Biochemist: This site on a Weaselvirus tail assembly chaperone mixes acidic side chains and open loop backbone with a few greasy patches. How does a small binder satisfy the polar groups while covering the nonpolar ones?

The target sequence is: MTYTINPAQIRWEITRLAVLKPDFKYFDANNLEEWETCRYVDEVTGEGSCIVGQALMNLGVSKEDLSQYEDLGADQVIKELLNLSEKDKIFNGRTITWIREVQLQQDLNHTWAHAVHVANEAAK

The starting 76-residue minibinder is: QKISKALAREVLRQLKKRPEETLKKILFVAEIVEKSPGGIPDAKSREQIRQVAYELGGRSEKALAKVVPEIIKELQ

Structural biologist: All the structures and outcomes here are computed, with none measured at the bench. Initially, the binder's first helix lies against the target's Leu72, and its third reaches the target's Trp35, Arg100, Leu104 and Leu108. The following loop runs along the target's Asp71 to Gly73, and the fourth helix meets the target's Trp35 and Asp71.

Biochemist: After Q48E+G58K, is the binder expected to hold the target more or less avidly?

Structural biologist: Less avidly, and no reliable pose emerges. The binder's Gln48, in helix 3, has no steady contact, whereas its loop residue Gly58 makes backbone hydrogen bonds to the target's Gly73 and Arg100. A lysine near that arginine could be unfavorable, but the two changes cannot be separated here. The starting design stays.

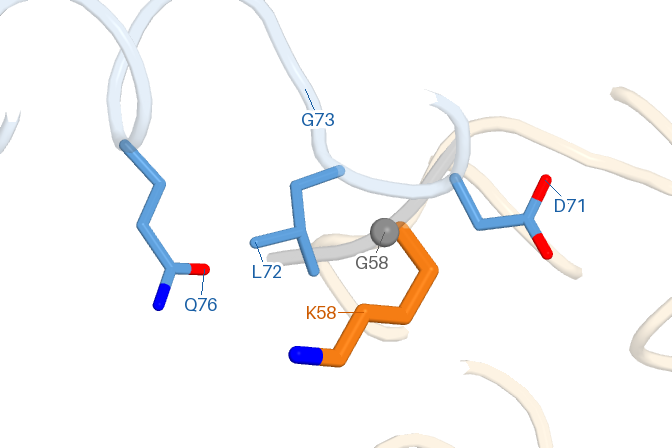
G58K beside the target's Asp71, Leu72 and Gly73, with the old side chain gray, the new one orange and target residues blue. In every panel, a dashed line is a polar contact in that particular model; the text follows the consensus of the predictions, so the two can differ.

Biochemist: Characterise the predicted outcome of E61I+K62V.

Structural biologist: Essentially unchanged binding, so neither is kept. Both helix 4 positions originally rest on the target's Trp35. Val62 still does, while Ile61 only grazes it. The binder's Ile40 gains contact with that ring and its Ser60 lets go of the target's Thr37, so gains and losses may cancel.

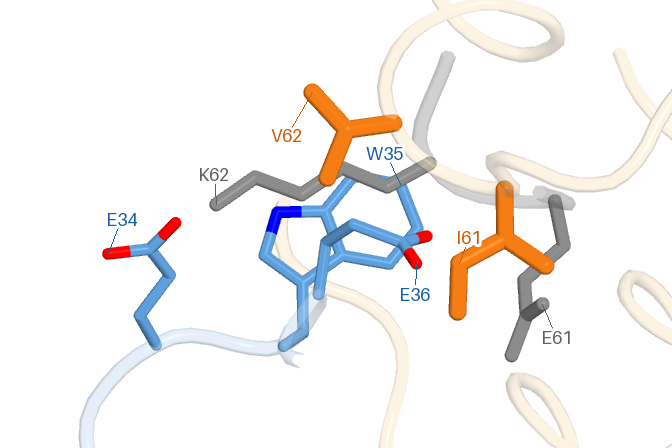
E61I+K62V near the target's Glu34, Trp35 and Glu36.

Biochemist: How would R46P change engagement with the target?

Structural biologist: It is predicted to weaken it greatly, leaving no dependable pose. The binder's Arg46 forms a salt bridge with the target's Glu34 and lies against its Trp35. Proline has neither that charge nor that reach, and lacking an amide hydrogen, it may also disturb helix 3.

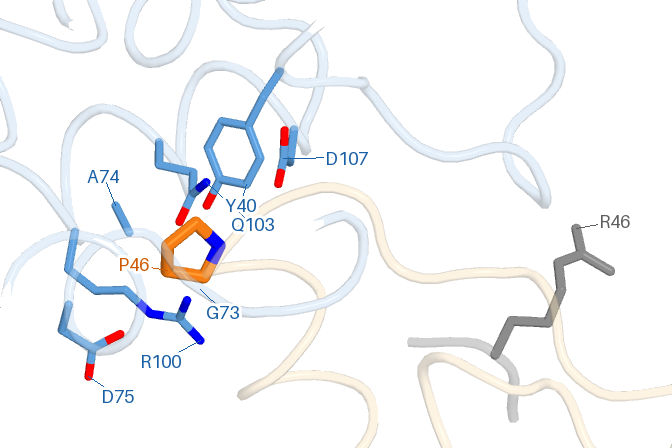
R46P laid onto the earlier design's pose, with the target's Tyr40, Arg100, Gln103 and Asp107 among the residues drawn.

Biochemist: What does G58I do to binding?

Structural biologist: It strengthens predicted binding greatly, giving the best design so far. Position 58 keeps its backbone hydrogen bond to the target's Arg100 and loses the one to Gly73. The binder's Arg59 gains a backbone bond to Arg100, and its Leu7 and Ile40 now touch the target's Asp71 and Trp35, respectively, though a few other contacts go. These shifts hardly explain so large a gain. Perhaps a branched residue steadies a loop that glycine leaves flexible.

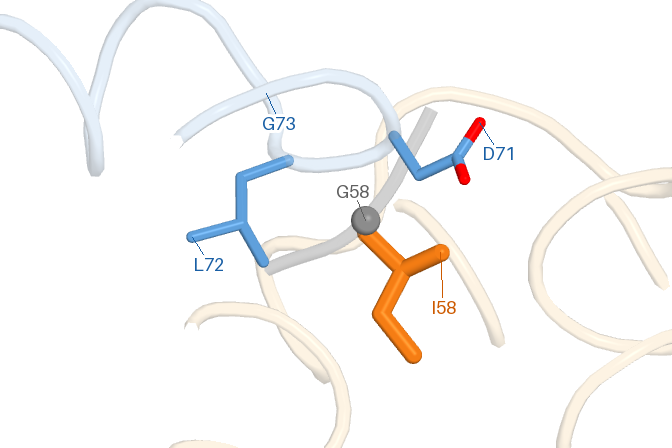
G58I beside the target's Asp71, Leu72 and Gly73.

Biochemist: With Ile58 in place, does K66G make binding more or less avid?

Structural biologist: Much less avid, the prediction says. In the best design so far, Lys66 on helix 4 forms a salt bridge with the target's Asp71. Glycine makes no lasting contact, and the binder's Arg59 loses its backbone bond to the target's Arg100. Both the missing charge and a looser helix could contribute.

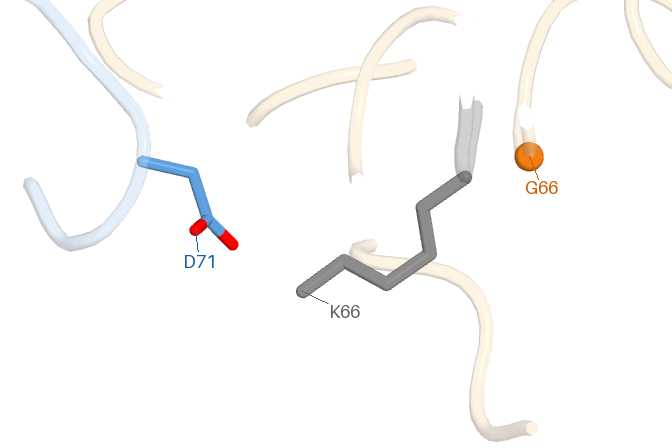
K66G near the target's Asp71.

Biochemist: How would you characterise R59G?

Structural biologist: Severely impaired predicted binding, with no trustworthy pose. The binder's Arg59 fits among the target's Cys38, Tyr40, Asp71, Leu72 and Gln103 and forms a salt bridge with Asp107, while its backbone bonds to Asp71 and Arg100. Glycine removes the entire side chain from what looks like an anchor point.

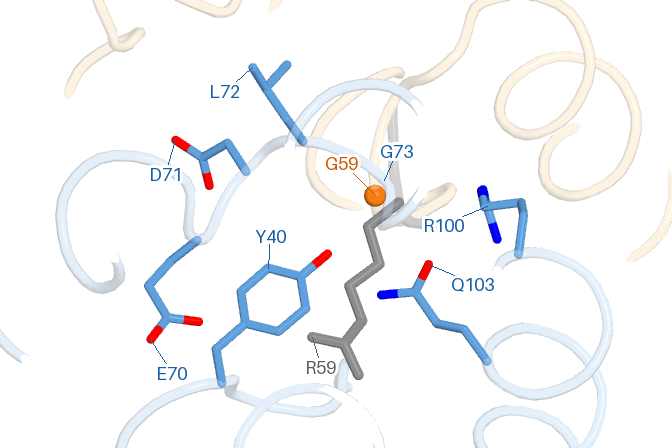
R59G with the target's Tyr40, Asp71, Leu72, Arg100 and Gln103.

Biochemist: How would E10Q+Q48E affect engagement?

Structural biologist: They strengthen modelled engagement, and both join Ile58 in the best design so far. Gln10, in helix 1, lies on the target's Leu72 as the glutamate did, and Glu48, like the glutamine, has no stable partner. The binder's Arg13 gains a salt bridge with the target's Glu80. Removing a negative charge near this acidic surface may help, though neither change is isolated. Since Q48E is tolerated here, G58K becomes the likelier cause of the earlier loss.

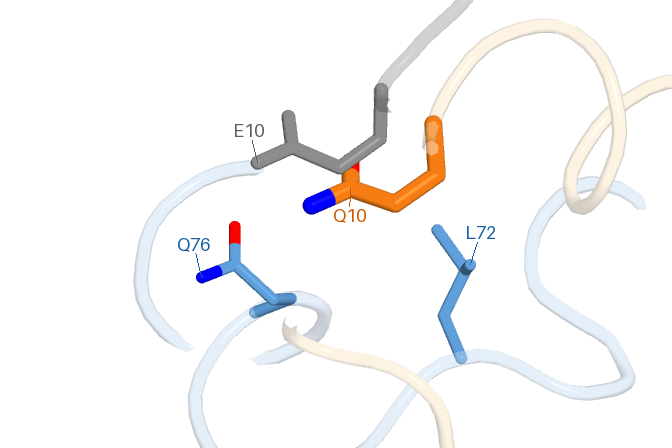
E10Q beside the target's Leu72 and Gln76.

Biochemist: What does R59K do?

Structural biologist: It weakens predicted binding and is not kept. Lysine preserves the backbone bonds and much of the packing, but its salt bridge goes to the target's Glu70 instead of Asp107. The binder's Lys62 also loses its hydrogen bonds to the backbone of the target's Glu34 and Glu36. Positive charge alone seems insufficient; arginine's longer reach and broad guanidinium group probably fit better.

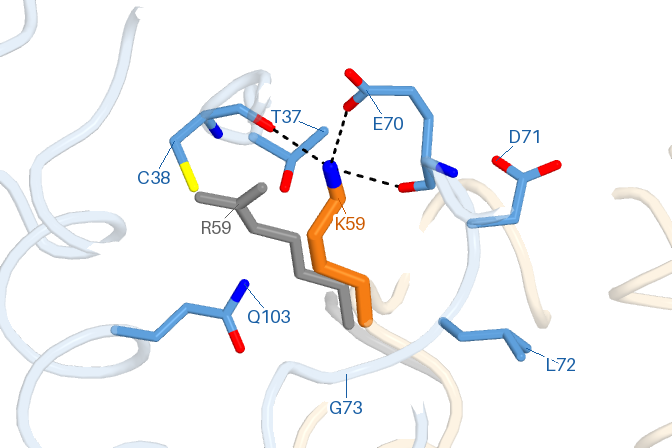
R59K among the target's Cys38, Glu70, Asp71, Leu72 and Gln103.

Biochemist: After L7Y+Y54P, is binding more or less avid?

Structural biologist: Far less avid in the prediction, which settles on no clear pose. The binder's Leu7, in helix 1, touches the target's Asp71, and its Tyr54, in helix 3, lies against the target's Arg100. A ring at 7 might crowd the interface and proline at 54 might distort the helix, but either could be responsible.

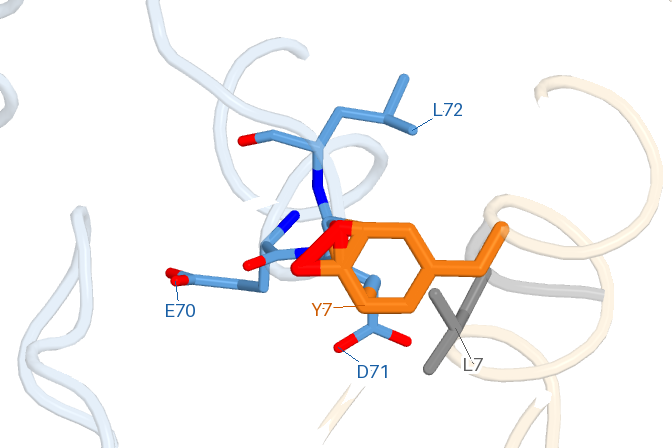
L7Y beside the target's Glu70, Asp71 and Leu72.

Biochemist: Characterise the outcome of Y54F.

Structural biologist: Predicted binding is about the same, so tyrosine stays. Phenylalanine rests on the target's Arg100 just as tyrosine does, and the binder's Gln10 picks up the target's Gln76. The hydroxyl appears dispensable when the ring remains.

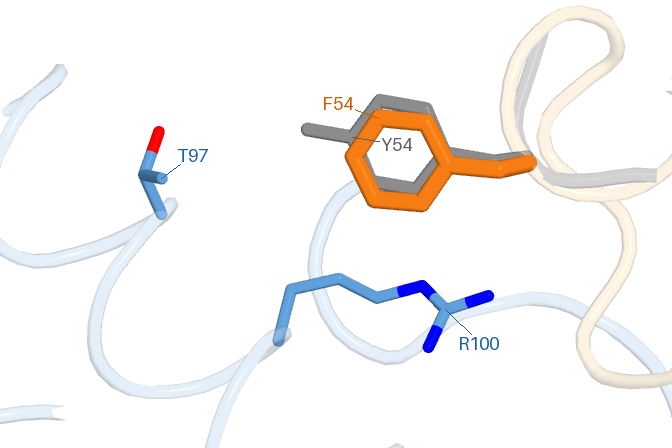
Y54F near the target's Thr97 and Arg100.

Biochemist: How would R59A change engagement?

Structural biologist: It weakens computed engagement sharply. Alanine retains the backbone bonds to the target's Asp71 and Arg100 and still touches Asp71 and Leu72, but it cannot reach Cys38, Tyr40, Gln103 or Asp107. The binder's Lys62 also loses its bonds to the target's backbone. The loop's backbone bonds apparently cannot make up for the arginine side chain.

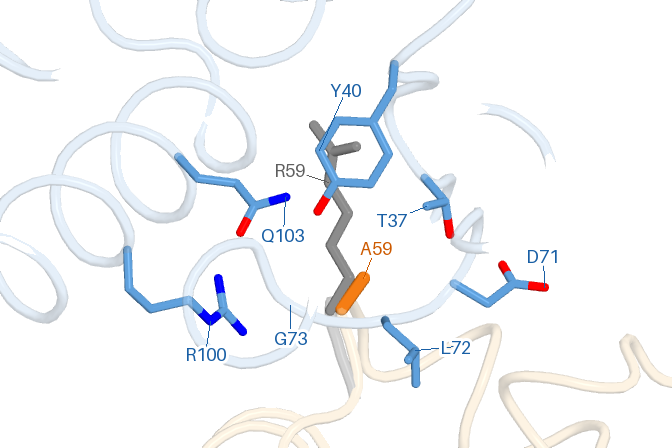
R59A with the target's Tyr40, Asp71, Leu72, Arg100 and Gln103.

Biochemist: What does R59Y do to binding?

Structural biologist: Predicted binding falls steeply, and the binder's placement becomes uncertain. Tyrosine has bulk, but its rigid, neutral ring cannot form the salt bridge with the target's Asp107 and probably cannot follow arginine's path between Tyr40 and Gln103.

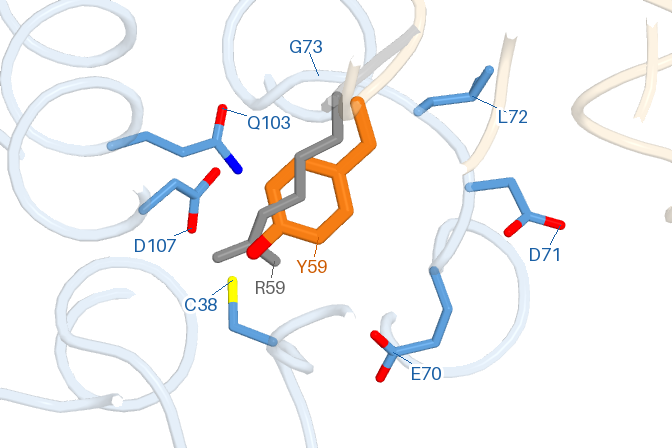
R59Y among the target's Cys38, Asp71, Gln103 and Asp107.

Biochemist: Does A63I make the binder more or less avid?

Structural biologist: More avid, as modelled, so Ile63 is carried into the best design so far. Both residues sit on helix 4 against the target's Asp71, and the larger one may cover that loop more fully. Meanwhile the binder's Arg59 gives up its packing against Asp71, though not the backbone bond, and its Gln10 gains the target's Gln76.

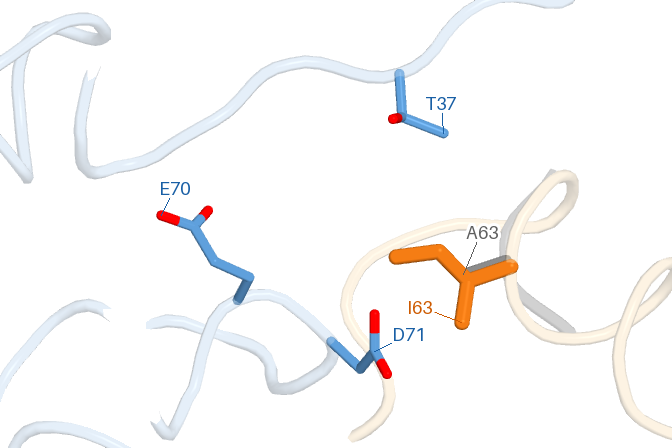
A63I near the target's Thr37, Glu70 and Asp71.

Biochemist: Characterise R50Q+K62R for me.

Structural biologist: Impaired binding is predicted, so both are dropped. The binder's Arg50, in helix 3, spans the target's Leu104 and Leu108, while the shorter glutamine touches only Leu104. Arg62 keeps lysine's hydrogen bonds to the backbone of the target's Glu34 and Glu36 and stays on Trp35, but trades contact with Thr37 for Phe27 and Glu36. The lost leucine contact is a plausible cause, though the pairing leaves that open.

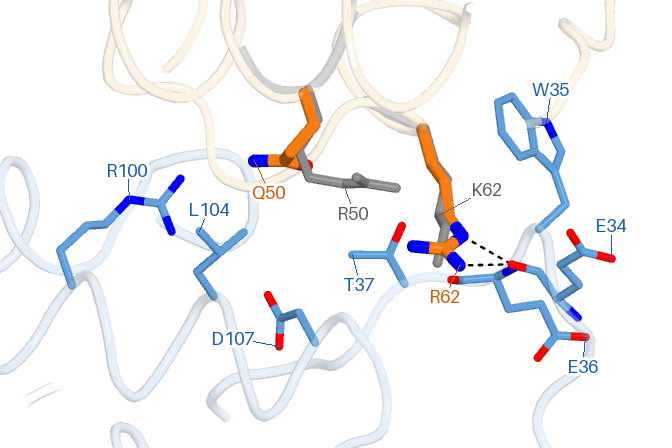
R50Q+K62R with the target's Glu34, Trp35, Glu36, Thr37 and Leu104.

Biochemist: How would R9M+I63L alter engagement?

Structural biologist: They weaken predicted engagement substantially. The binder's Arg9, in helix 1, only brushes the target's Tyr69 and Glu80, and methionine makes no persistent contact. Leu63 touches the target's Asp71 as isoleucine does. These contacts do little to explain the drop, which might reflect lost positive charge at 9, different branching at 63, or both.

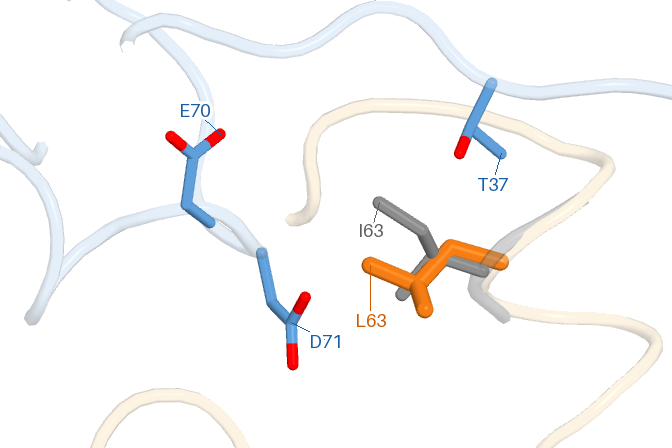
I63L near the target's Thr37, Glu70 and Asp71.

Biochemist: What does R50M+R59V do?

Structural biologist: It weakens modelled binding greatly. Met50 loses the target's Leu104 and scarcely reaches Leu108. Val59 keeps the backbone bonds and touches the target's Asp71 to Gly73, but misses Cys38, Tyr40, Gln103 and Asp107. That resembles R59A, so valine could account for much of the loss, although methionine's share is unknown.

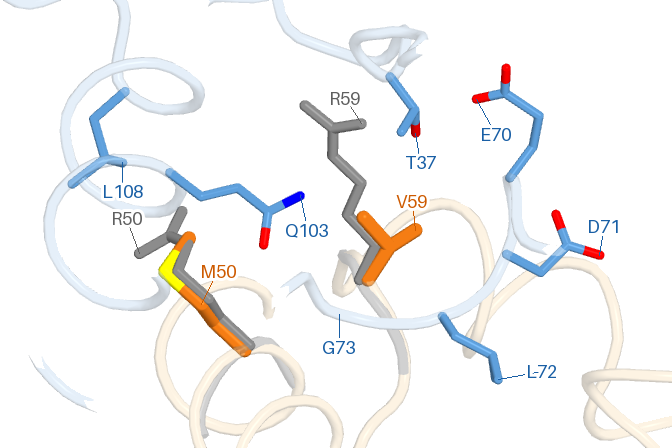
R50M+R59V with the target's Asp71, Leu72, Gly73, Gln103 and Leu108.

Biochemist: After K62Q, is binding more or less avid?

Structural biologist: Apparently neither; predicted binding looks unchanged, and lysine stays. Glutamine makes the same hydrogen bonds to the backbone of the target's Glu34 and Glu36, still lies against Trp35 and Thr37, and adds packing on Glu36. Charge seems unnecessary here, which fits the earlier tolerance of valine alongside E61I.

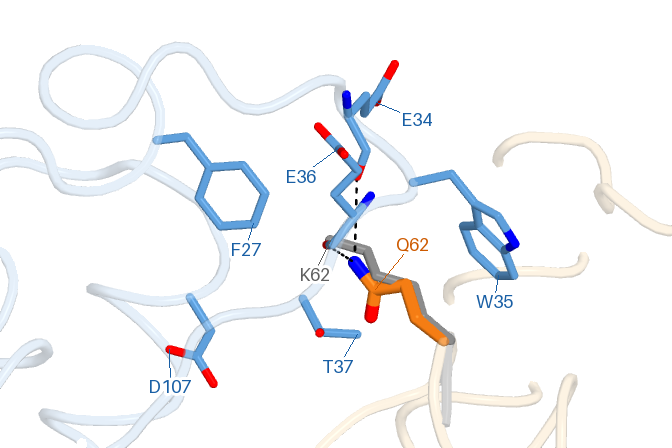
K62Q beside the target's Glu34, Trp35, Glu36 and Thr37.

Biochemist: Characterise the outcome of R50L+A65V.

Structural biologist: Strongly impaired predicted binding, so neither is retained. Leu50 still touches the target's Leu104 and Leu108, and Val65, in helix 4, packs against the target's Trp35, which alanine only skims. However, the binder's Lys62 swaps its bonds to the backbone of the target's Glu34 and Glu36 for one to Trp35. Valine may nudge that region, or Arg50's charge may matter; this variant cannot distinguish them.

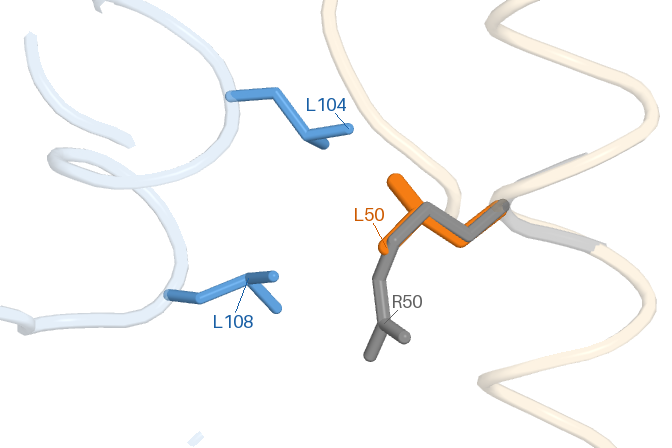
R50L beside the target's Leu104 and Leu108.

Biochemist: Which design comes out best overall?

Structural biologist: The one carrying E10Q+Q48E+G58I+A63I, with a confidently modelled interface and far better predicted binding than the start.

Its sequence is: QKISKALARQVLRQLKKRPEETLKKILFVAEIVEKSPGGIPDAKSREEIRQVAYELGIRSEKILAKVVPEIIKELQ

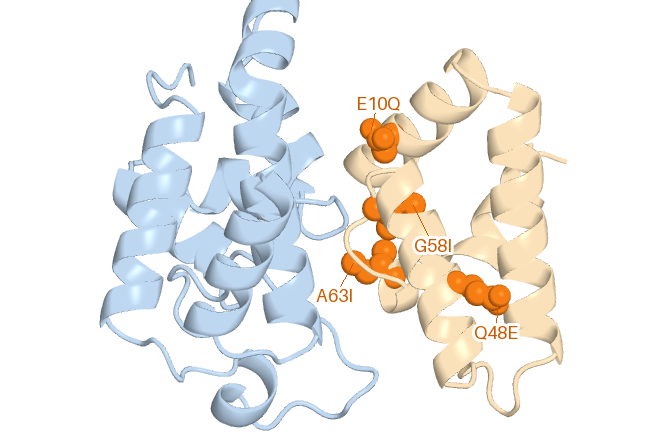
The whole final complex, with the target pale blue, the binder pale orange and side chains that differ from the start as orange spheres.

Biochemist: So what does this target want from a binder?

Structural biologist: Above all, the predictions favor arginine at binder position 59, reaching the target's Asp107 from a loop that hydrogen bonds to Asp71, Gly73 and Arg100. Even lysine falls short there. They favor isoleucine over glycine at 58 and over alanine at 63, and an aromatic ring at 54 suits the target's Arg100. Gln10 with Glu48 is favored as a pair.

Around the target's Trp35, they favor keeping the binder's Arg46 for its salt bridge with Glu34, while position 62 accepts lysine or glutamine. Arg50 is worth retaining over the target's Leu104 and Leu108, though it never changes alone. They disfavor proline in helix 3, glycine in place of Lys66, and the assumption that a greasier side chain must help: variants trading an arginine for a nonpolar residue all fare much worse.